The target was the cell division protein ZapA from Alphaproteobacteria.

Target sequence: MAQVTVSVSDRSYTLACASGEEARLKELADYVDSKVAYLKEKLGHLSEGRALLMAAIMITDELQDVKAGHGDTMPLSTGLSEETVAGLMNDVAAELETIAAE

Starting minibinder sequence: SDAGLSPEERKERRRQRIRNALIQLQIKFLLNKIRGLLRKIAAQPPEEKEGTVEEALEALRELLKVFERNGLTGFAEQAKGFMEQARAIVA

This is the structural model for those sequences.
């Protein structure tokens, strides 16, 4: 039983592995870390759990491309609904107005 | 539509949609956190509000950064306004 230490989301993890698999695990961990770095660039601070979850979603999407061969036709939606964000912003505004009226 | 796009262009669009959905997930997380903190503030006596307002301001600063880093300037201006309102709670 060998061990390898990898770094993801600015944290070190020591993983058990078969002898000779250390470099592969480091390569895979570096790939995960590249997704975390992208997310932190776009979102700023993220807790470790959220960063890893979001990285996993990105990687799972890539995996689905490989398994499906190619994606189906998708709507031109950007995956970000400004209407949804505006609704949540309005909810915050209403809470602030309620507090101010007290 | 996707009809005029190559397979590679369609994959790029889907990947961008997923990335944008993750950005929206973080926005929703922060907004729900802020709403929870504001509801707590509303239930607190005035002398206890300052610490909770500081938490709300921190979450608002994180939200502002997400908006700015992703070019959502209208929402960024609204978040700045929310920060001013939150500061006013504990004059």
């Amino acid at each position: 039983m060998a061990q390898v230490t990898v770094s993801v989301s600015d944290r070190s993890y020591t993983l058990a592995c078969a002898s000779g698999e250390e470099a592969r695990l480091k390569e895979l961990a570096d790939y995960v870390d590249s997704k975390v770095a992208y997310l932190k660039e776009k979102l700023g601070h993220l807790s470790e759990g959220r960063a890893l979850l979001m990285a996993a979603i990105m990687i799972t999407d890539e995996l689905q491309d490989v398994k499906a061969g190619h994606g189906d036709t998708m709507p031109l939606s950007t995956g970000l609904s400004e209407e949804t964000v505006a609704g949540l912003m309005n909810d915050v505004a209403a809470e602030l107005e309620t507090i101010a009226a007290e | 539509s996707d009809a005029g796009l190559s397979p590679e262009e369609r994959k790029e669009r889907r990947r961008q949609r997923i990335r944008n959905a993750l950005i929206q997930l973080q926005i929703k997380f922060l907004l729900n956190k802020i709403r929870g903190l504001l509801r707590k503030i509303a239930a607190q006596p005035p002398e206890e509000k300052e610490g909770t307002v500081e938490e709300a301001l921190e979450a608002l600063r994180e939200l502002l950064k997400v908006f700015e880093r992703n070019g959502l300037t209208g929402f960024a201006e609204q978040a700045k306004g929310f920060m001013e309102q939150a500061r006013a709670i504990v004059a």

Every structure and every effect on binding described here was computed, not measured.

## Round 1: Lys28Trp and Phe82Lys

The binder bearing Lys28Trp and Phe82Lys was predicted to bind far worse than the starting design, which remained the running best. Binder Lys28 had rested against target Leu88, and binder Phe82 against target Met89, Val92, Ala93 and Leu96. The variant could not be placed reliably on the target. Putting a charge into that nonpolar patch was a plausible cause, although the bulky tryptophan may also have contributed.

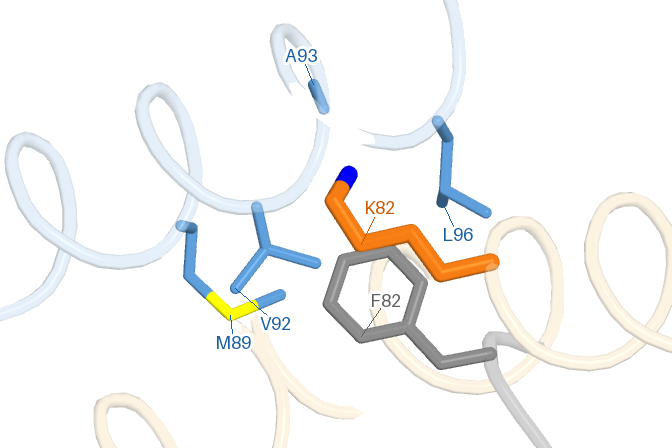
Phe82Lys beside target Met89, Val92, Ala93 and Leu96, with the old side chain gray, the new one orange and target residues blue. Throughout, dashed lines are the polar contacts of just the one model drawn; some don't hold up in repeat predictions, and the text doesn't count them.

## Round 2: Arg17Tyr and Asn20His

The Arg17Tyr and Asn20His variant's predicted affinity stayed about level with the running best. In the binder's first helix, Tyr17 gave up arginine's contacts with target Met74 and Thr78 and only grazed Leu76. Binder His20 lost a hydrogen bond to the target Thr78 backbone, along with packing against Gly79 and Leu80. These loop contacts therefore appeared dispensable.

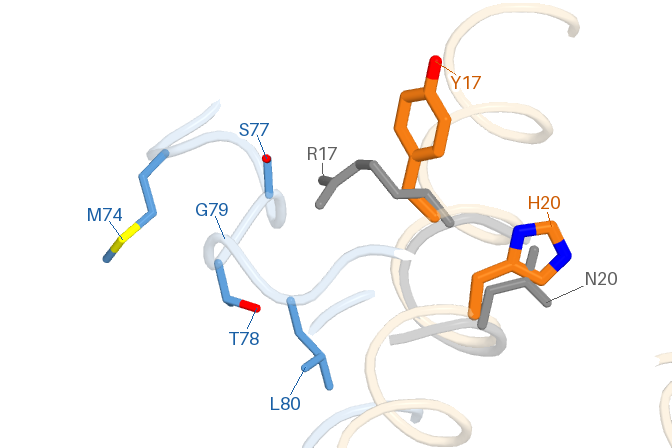
Arg17Tyr and Asn20His near target Met74, Thr78, Gly79 and Leu80.

## Round 3: Arg17Leu and Lys28Val

With Arg17Leu and Lys28Val in place, computed binding held steady. Binder Leu17 still reached target Thr78, though not Met74, and binder Val28 kept the contact with target Leu88. Lysine's hydrocarbon stem and valine can both pack against a leucine, which suggested that this contact needed no positive charge.

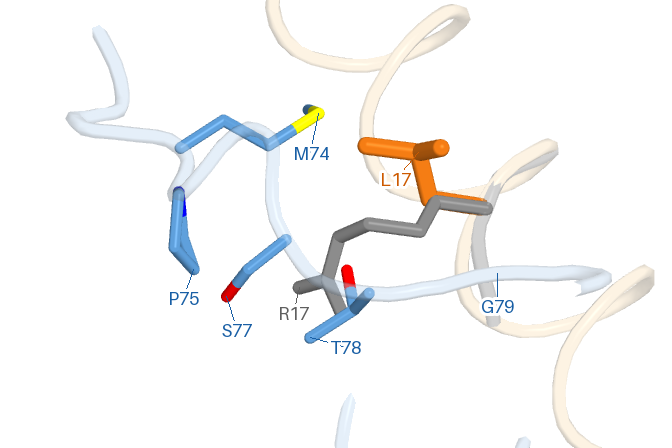
Arg17Leu near target Met74, Pro75 and Thr78.

## Round 4: Ile41Thr

When Ile41Thr was applied to the binder, predicted binding stayed flat. Both side chains, late in the first helix, lay against target Ile99. Threonine is smaller and more polar than isoleucine but retains a branched shape and a methyl group, which apparently sufficed here.

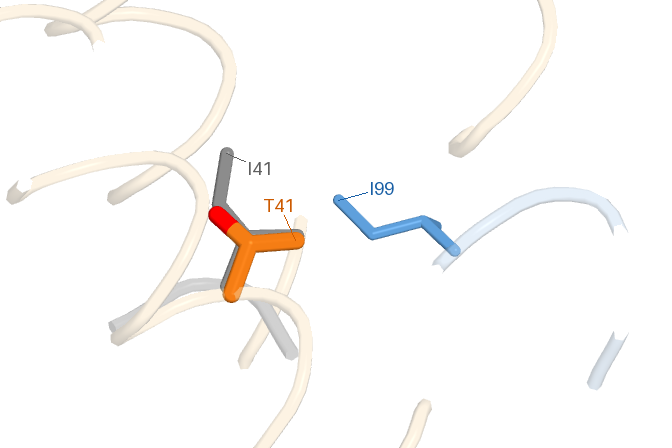
Ile41Thr beside target Ile99.

## Round 5: Arg39Met

Checked in silico, Arg39Met made little difference. Arg39, in the binder's first helix, had formed a salt bridge with target Glu95, whereas methionine simply leaned on that glutamate. Binder Leu25 also parted from target Met54. The salt bridge may have been worth little, as is common where water competes for both charges.

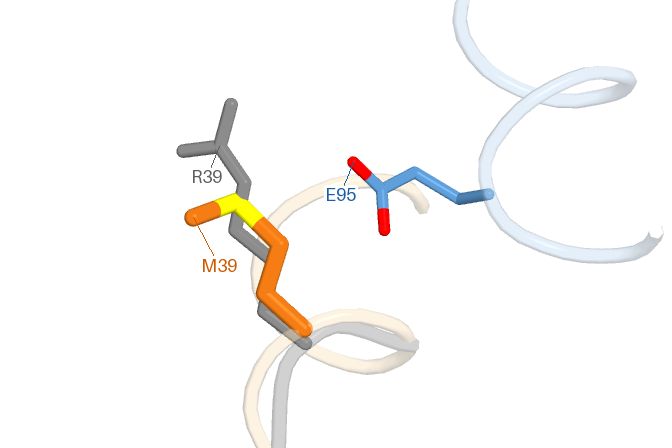
Arg39Met beside target Glu95.

## Round 6: Gln78Met

For Gln78Met, predicted binding moved in neither direction. Methionine in the binder's third helix met target Met89 as glutamine had, so a more hydrophobic partner brought no evident benefit. Meanwhile, the salt bridge to target Glu95 passed from binder Arg39 to Arg35, suggesting that these arginines could stand in for each other.

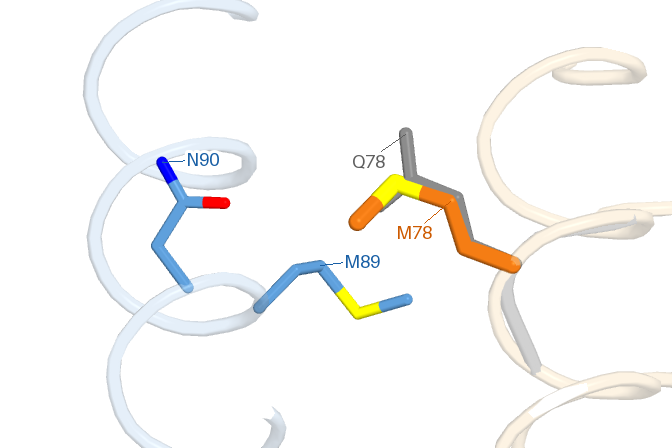
Gln78Met near target Met89 and Asn90.

## Round 7: Ala21Leu and Ile34Tyr

The binder bearing Ala21Leu and Ile34Tyr was expected to hold the target about as well as the running best. Binder Ala21 had nestled against target Gly79, their backbones hydrogen bonded, but leucine only brushed that loop. Binder Tyr34 kept isoleucine's contact with target Val92, while binder Arg35 moved its salt bridge from target Asp91 to Glu95. The interface seemed able to adjust to both larger side chains.

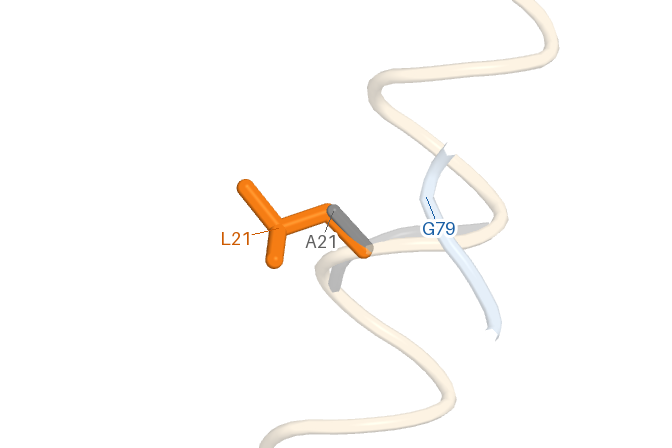
Ala21Leu beside target Gly79.

## Round 8: Ile27Arg and Arg69Glu

The Ile27Arg and Arg69Glu variant's predicted affinity sank below the running best. Binder Ile27 had covered target Val85. Arg69, in the binder's second helix, had hydrogen bonded to the target Lys40 backbone and lain along Lys42. No dependable model of the new complex emerged. Either mutation could have been responsible, since arginine brought charge to a hydrophobic contact and glutamate cannot donate a hydrogen bond to a backbone carbonyl.

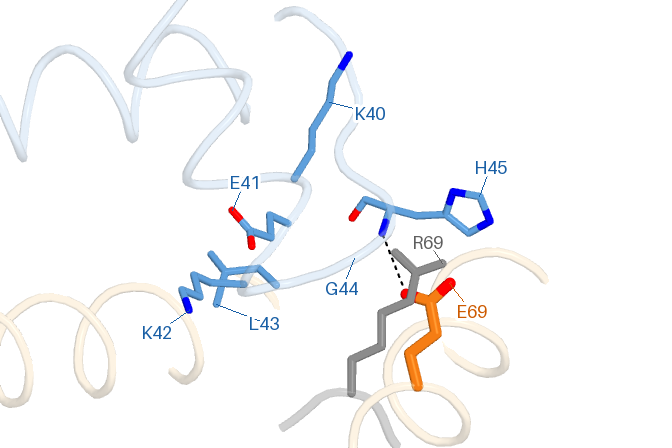
Arg69Glu near target Lys40 through His45.

## Round 9: Ala42Phe

With Ala42Phe in place, modelled binding stayed level. Alanine, near the end of the binder's first helix, had scarcely reached target Ile99 and Glu102, whereas phenylalanine packed against both and against Thr98. Extra contact at this far end of the target chain did not translate into an advantage.

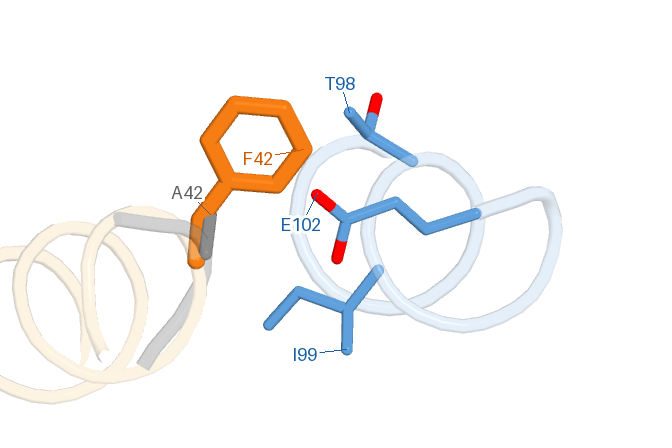
Ala42Phe beside target Thr98, Ile99 and Glu102.

## Round 10: Gln24Ile and Gln85Trp

Applying Gln24Ile and Gln85Trp left predicted binding flat, and the starting design was still the running best. Binder Ile24 retained packing against target Leu80 but lost glutamine's hydrogen bond to the Ser81 backbone. In the binder's third helix, Trp85 extended beyond target Leu96 to Ala93 and Glu97. A loss and a gain may have cancelled, or neither may have mattered much.

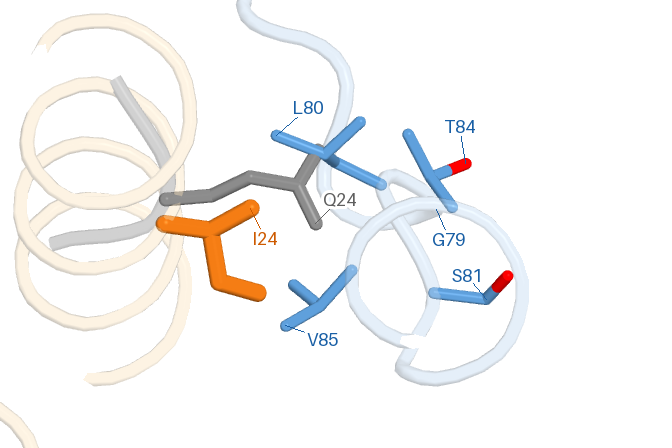
Gln24Ile near target Leu80, Ser81 and Thr84.

## Round 11: Ile18Thr and Asn20Asp

Assessed computationally, Ile18Thr with Asn20Asp looked like an improvement, and both were carried forward in the new running best. Binder Ile18 had merely pressed against target Asp61. Threonine kept that contact, added a hydrogen bond to it and reached target Leu76. Binder Asp20 stayed against target Gly79 and Leu80 but lost the bond to the Thr78 backbone. Giving the target carboxylate a hydroxyl partner was a reasonable explanation, though neither mutation was tested alone.

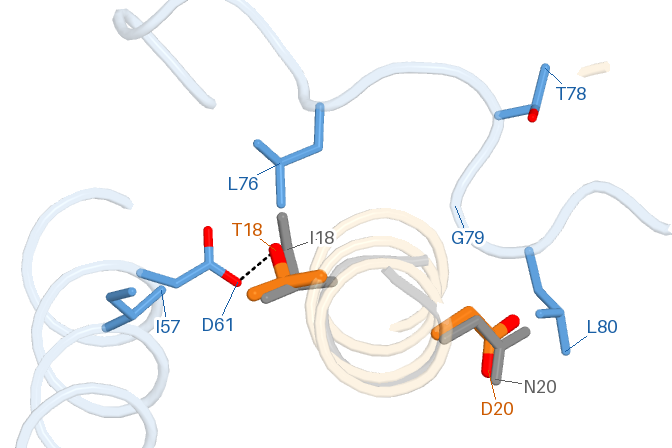
Ile18Thr and Asn20Asp near target Asp61, Leu76, Thr78, Gly79 and Leu80.

## Round 12: Phe29Asn and Ile89Leu

For Phe29Asn with Ile89Leu, the prediction showed no clear shift from the new running best. Binder Phe29 had lain against target Arg50, which asparagine hardly reached, and binder Gln26 lost its hydrogen bond to the same arginine. Leu89, in the binder's third helix, kept target Ile99 and added Ala100. Either the Arg50 contacts contributed little or the added packing offset their loss.

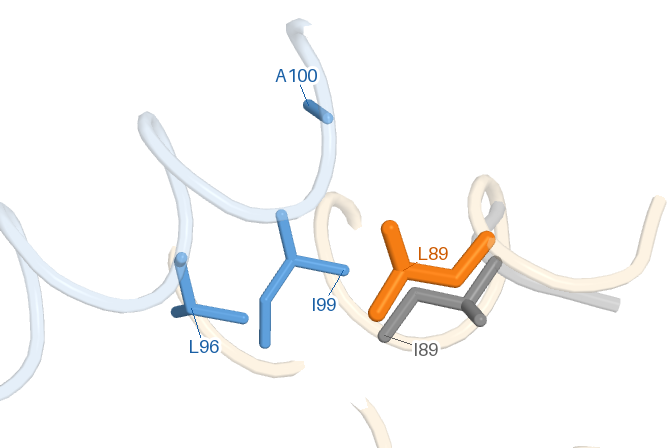
Ile89Leu near target Leu96, Ile99 and Ala100.

## Round 13: Asp20Gly and Gln85Ile

The binder bearing Asp20Gly and Gln85Ile was predicted to bind about as well as the running best. Lacking a side chain, binder Gly20 only skimmed target Gly79 and Leu80, while binder Ile85 preserved the contact with target Leu96. This tolerance hinted that Thr18 had mattered more than Asp20 in round 11, although Ile85 could have masked a loss.

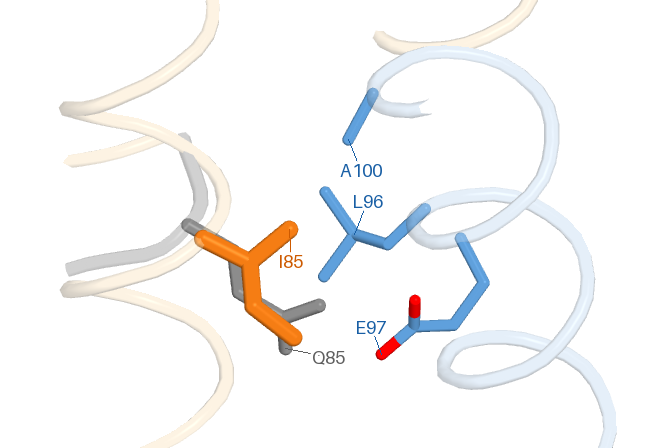
Gln85Ile near target Leu96, Glu97 and Ala100.

## Round 14: Leu31Tyr and Leu38Trp

The Leu31Tyr and Leu38Trp variant's computed affinity fell far below the running best. Binder Tyr31 kept target Leu88 but exchanged Met89 for Val92 and Asp91, hydrogen bonding to the latter. Binder Trp38 added target Val92 to leucine's contacts with Glu95, Leu96 and Ile99. However, binder Gln24, Lys28 and Ile34 lost their packing against target Ser81, Leu88 and Val92, respectively. One or both rings probably disturbed the fit of the first helix, outweighing the new contacts.

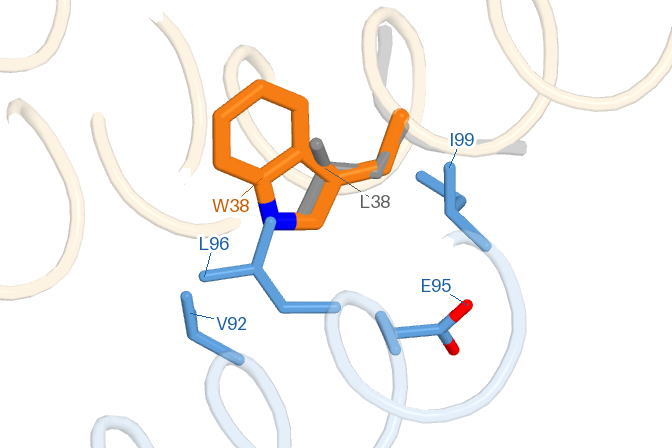
Leu38Trp beside target Val92, Glu95, Leu96 and Ile99.

## Round 15: Lys65Val

With Lys65Val in place, predicted binding rose, and this variant became the running best. Lys65, in the binder's second helix, had made no lasting contact with the target, and valine only lightly touched target Leu43 and Gly44. Such faint contact did not explain the gain. A small nonpolar residue may simply have suited that neighborhood better than a long charged one.

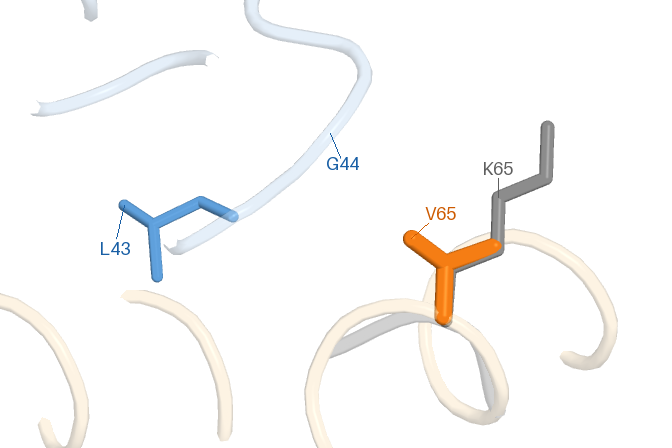
Lys65Val near target Leu43 and Gly44.

## Round 16: Ile34Met

When Ile34Met was applied, expected binding stayed flat. Methionine in the binder's first helix maintained the contact with target Val92, and neighboring binder Arg35 gained a salt bridge to target Glu95. Together with the tyrosine of round 7, this suggested that position 34 accepted largely nonpolar side chains of several shapes.

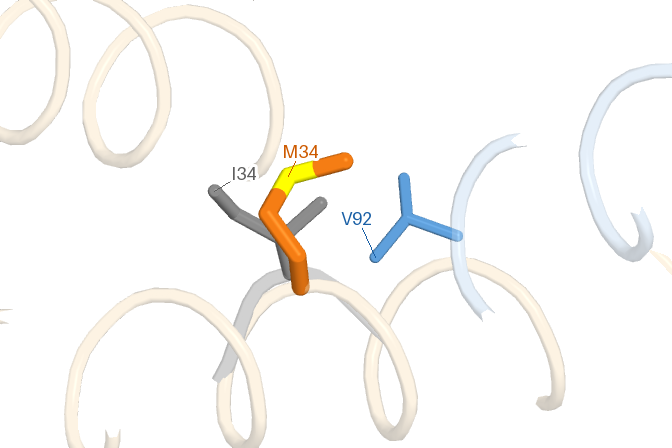
Ile34Met beside target Val92.

## Round 17: Arg69Pro and Phe82Leu

Checked in silico, Arg69Pro with Phe82Leu looked like a step down. Binder Pro69 lost arginine's hydrogen bonds to the backbone of target Lys40 and Glu41, and most of its contact with Lys42. Binder Leu82 still met target Met89, Val92, Ala93 and Leu96. The lost bonds and proline's tendency to disrupt helices made position 69 the likelier cause, but leucine may also have filled its patch less well than phenylalanine.

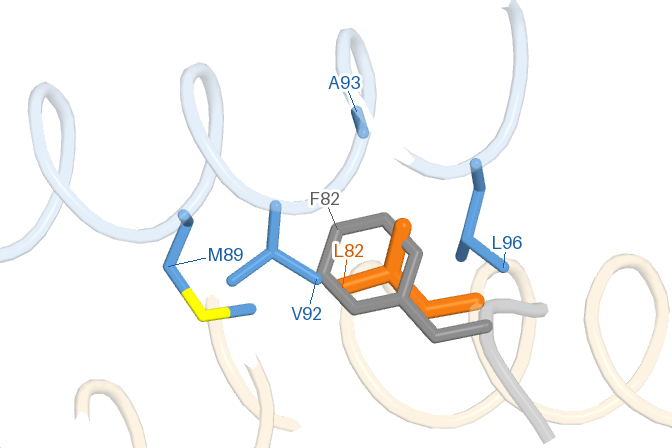
Phe82Leu beside target Met89, Val92, Ala93 and Leu96.

## Round 18: Leu31Ile and Leu63Gln

For Leu31Ile with Leu63Gln, computed binding was essentially unchanged. Binder Ile31 retained target Leu88 and Met89, while Gln63, in the binder's second helix, gave up only a glancing contact with target Met89. Unlike the tyrosine of round 14, isoleucine preserved leucine's size and nonpolar character, which may have been why it was tolerated.

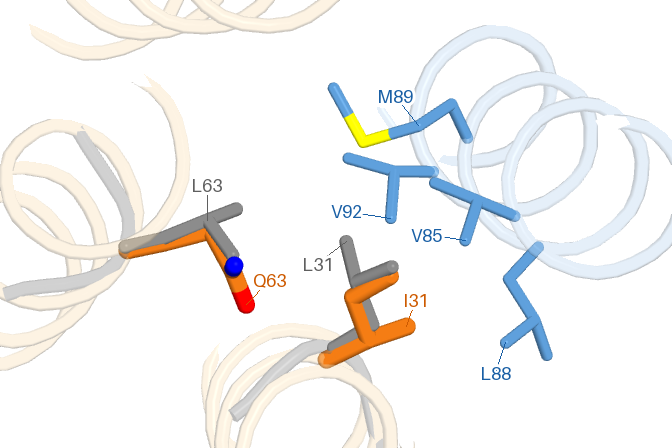
Leu31Ile and Leu63Gln near target Val85, Leu88, Met89 and Val92.

## Round 19: Leu25Ser and Lys28Glu

The binder bearing Leu25Ser and Lys28Glu was predicted to bind better than the running best, and both mutations were kept. Binder Leu25 had only grazed target Arg50, and serine made similarly faint contact with Arg50 and Met54. Binder Glu28 rested on target Leu88 as lysine had. These contacts did not account for the improvement. Removing an underused hydrophobic side chain or easing repulsion within the binder's positively charged first helix might have helped.

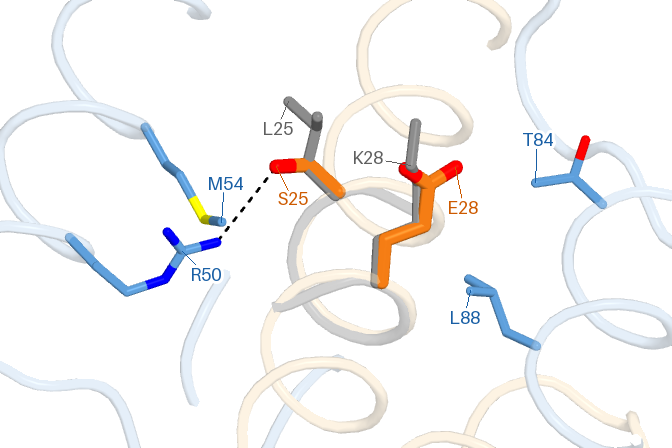
Leu25Ser and Lys28Glu near target Arg50, Met54, Thr84 and Leu88.

## What the predictions favored

The best design overall carried Ile18Thr, Asn20Asp, Leu25Ser, Lys28Glu and Lys65Val, and was predicted to bind far better than the starting design.

Its sequence was: SDAGLSPEERKERRRQRTRDALIQSQIEFLLNKIRGLLRKIAAQPPEEKEGTVEEALEALRELLVVFERNGLTGFAEQAKGFMEQARAIVA

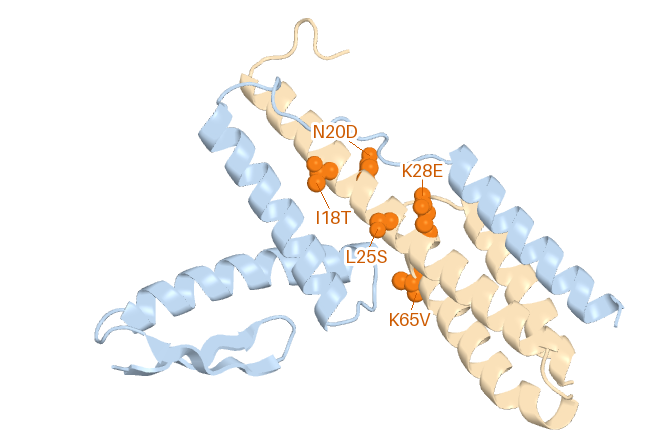
The whole final complex, with the target pale blue, the binder pale orange and side chains that differ from the start as orange spheres.

The predictions favored a close hydrophobic fit along the target helix bearing Val85, Leu88, Met89, Val92, Leu96 and Ile99. The binder supplied aliphatic side chains at Ile27, Leu31 and Leu38, and aromatic ones at Phe67, Phe75 and Phe82. Elsewhere, binder Leu22 covered target Met54, Ile57 and Met58. The roles of Leu22, Phe67 and Phe75 rested on modelled contacts alone, since they were never mutated.

Polar parts of the target called for matching partners: binder Thr18 for target Asp61, binder Arg14 and Arg15 (also unvaried) for target Asp65, and binder Arg69 for the target backbone at Lys40 and Glu41. The preferred binder also had valine at position 65, and serine at 25 together with glutamate at 28. Positions 17, 34, 39, 41, 42, 78 and 85 tolerated substitution without evident reward.

The changes to avoid were charges at binder positions 27 and 82, large rings at 31 and 38, and glutamate or proline at 69, although each was tested only alongside another mutation. Overall, the predictions favored preserving the hydrophobic fit and tuning the polarity around it over adding bulk to gain contact.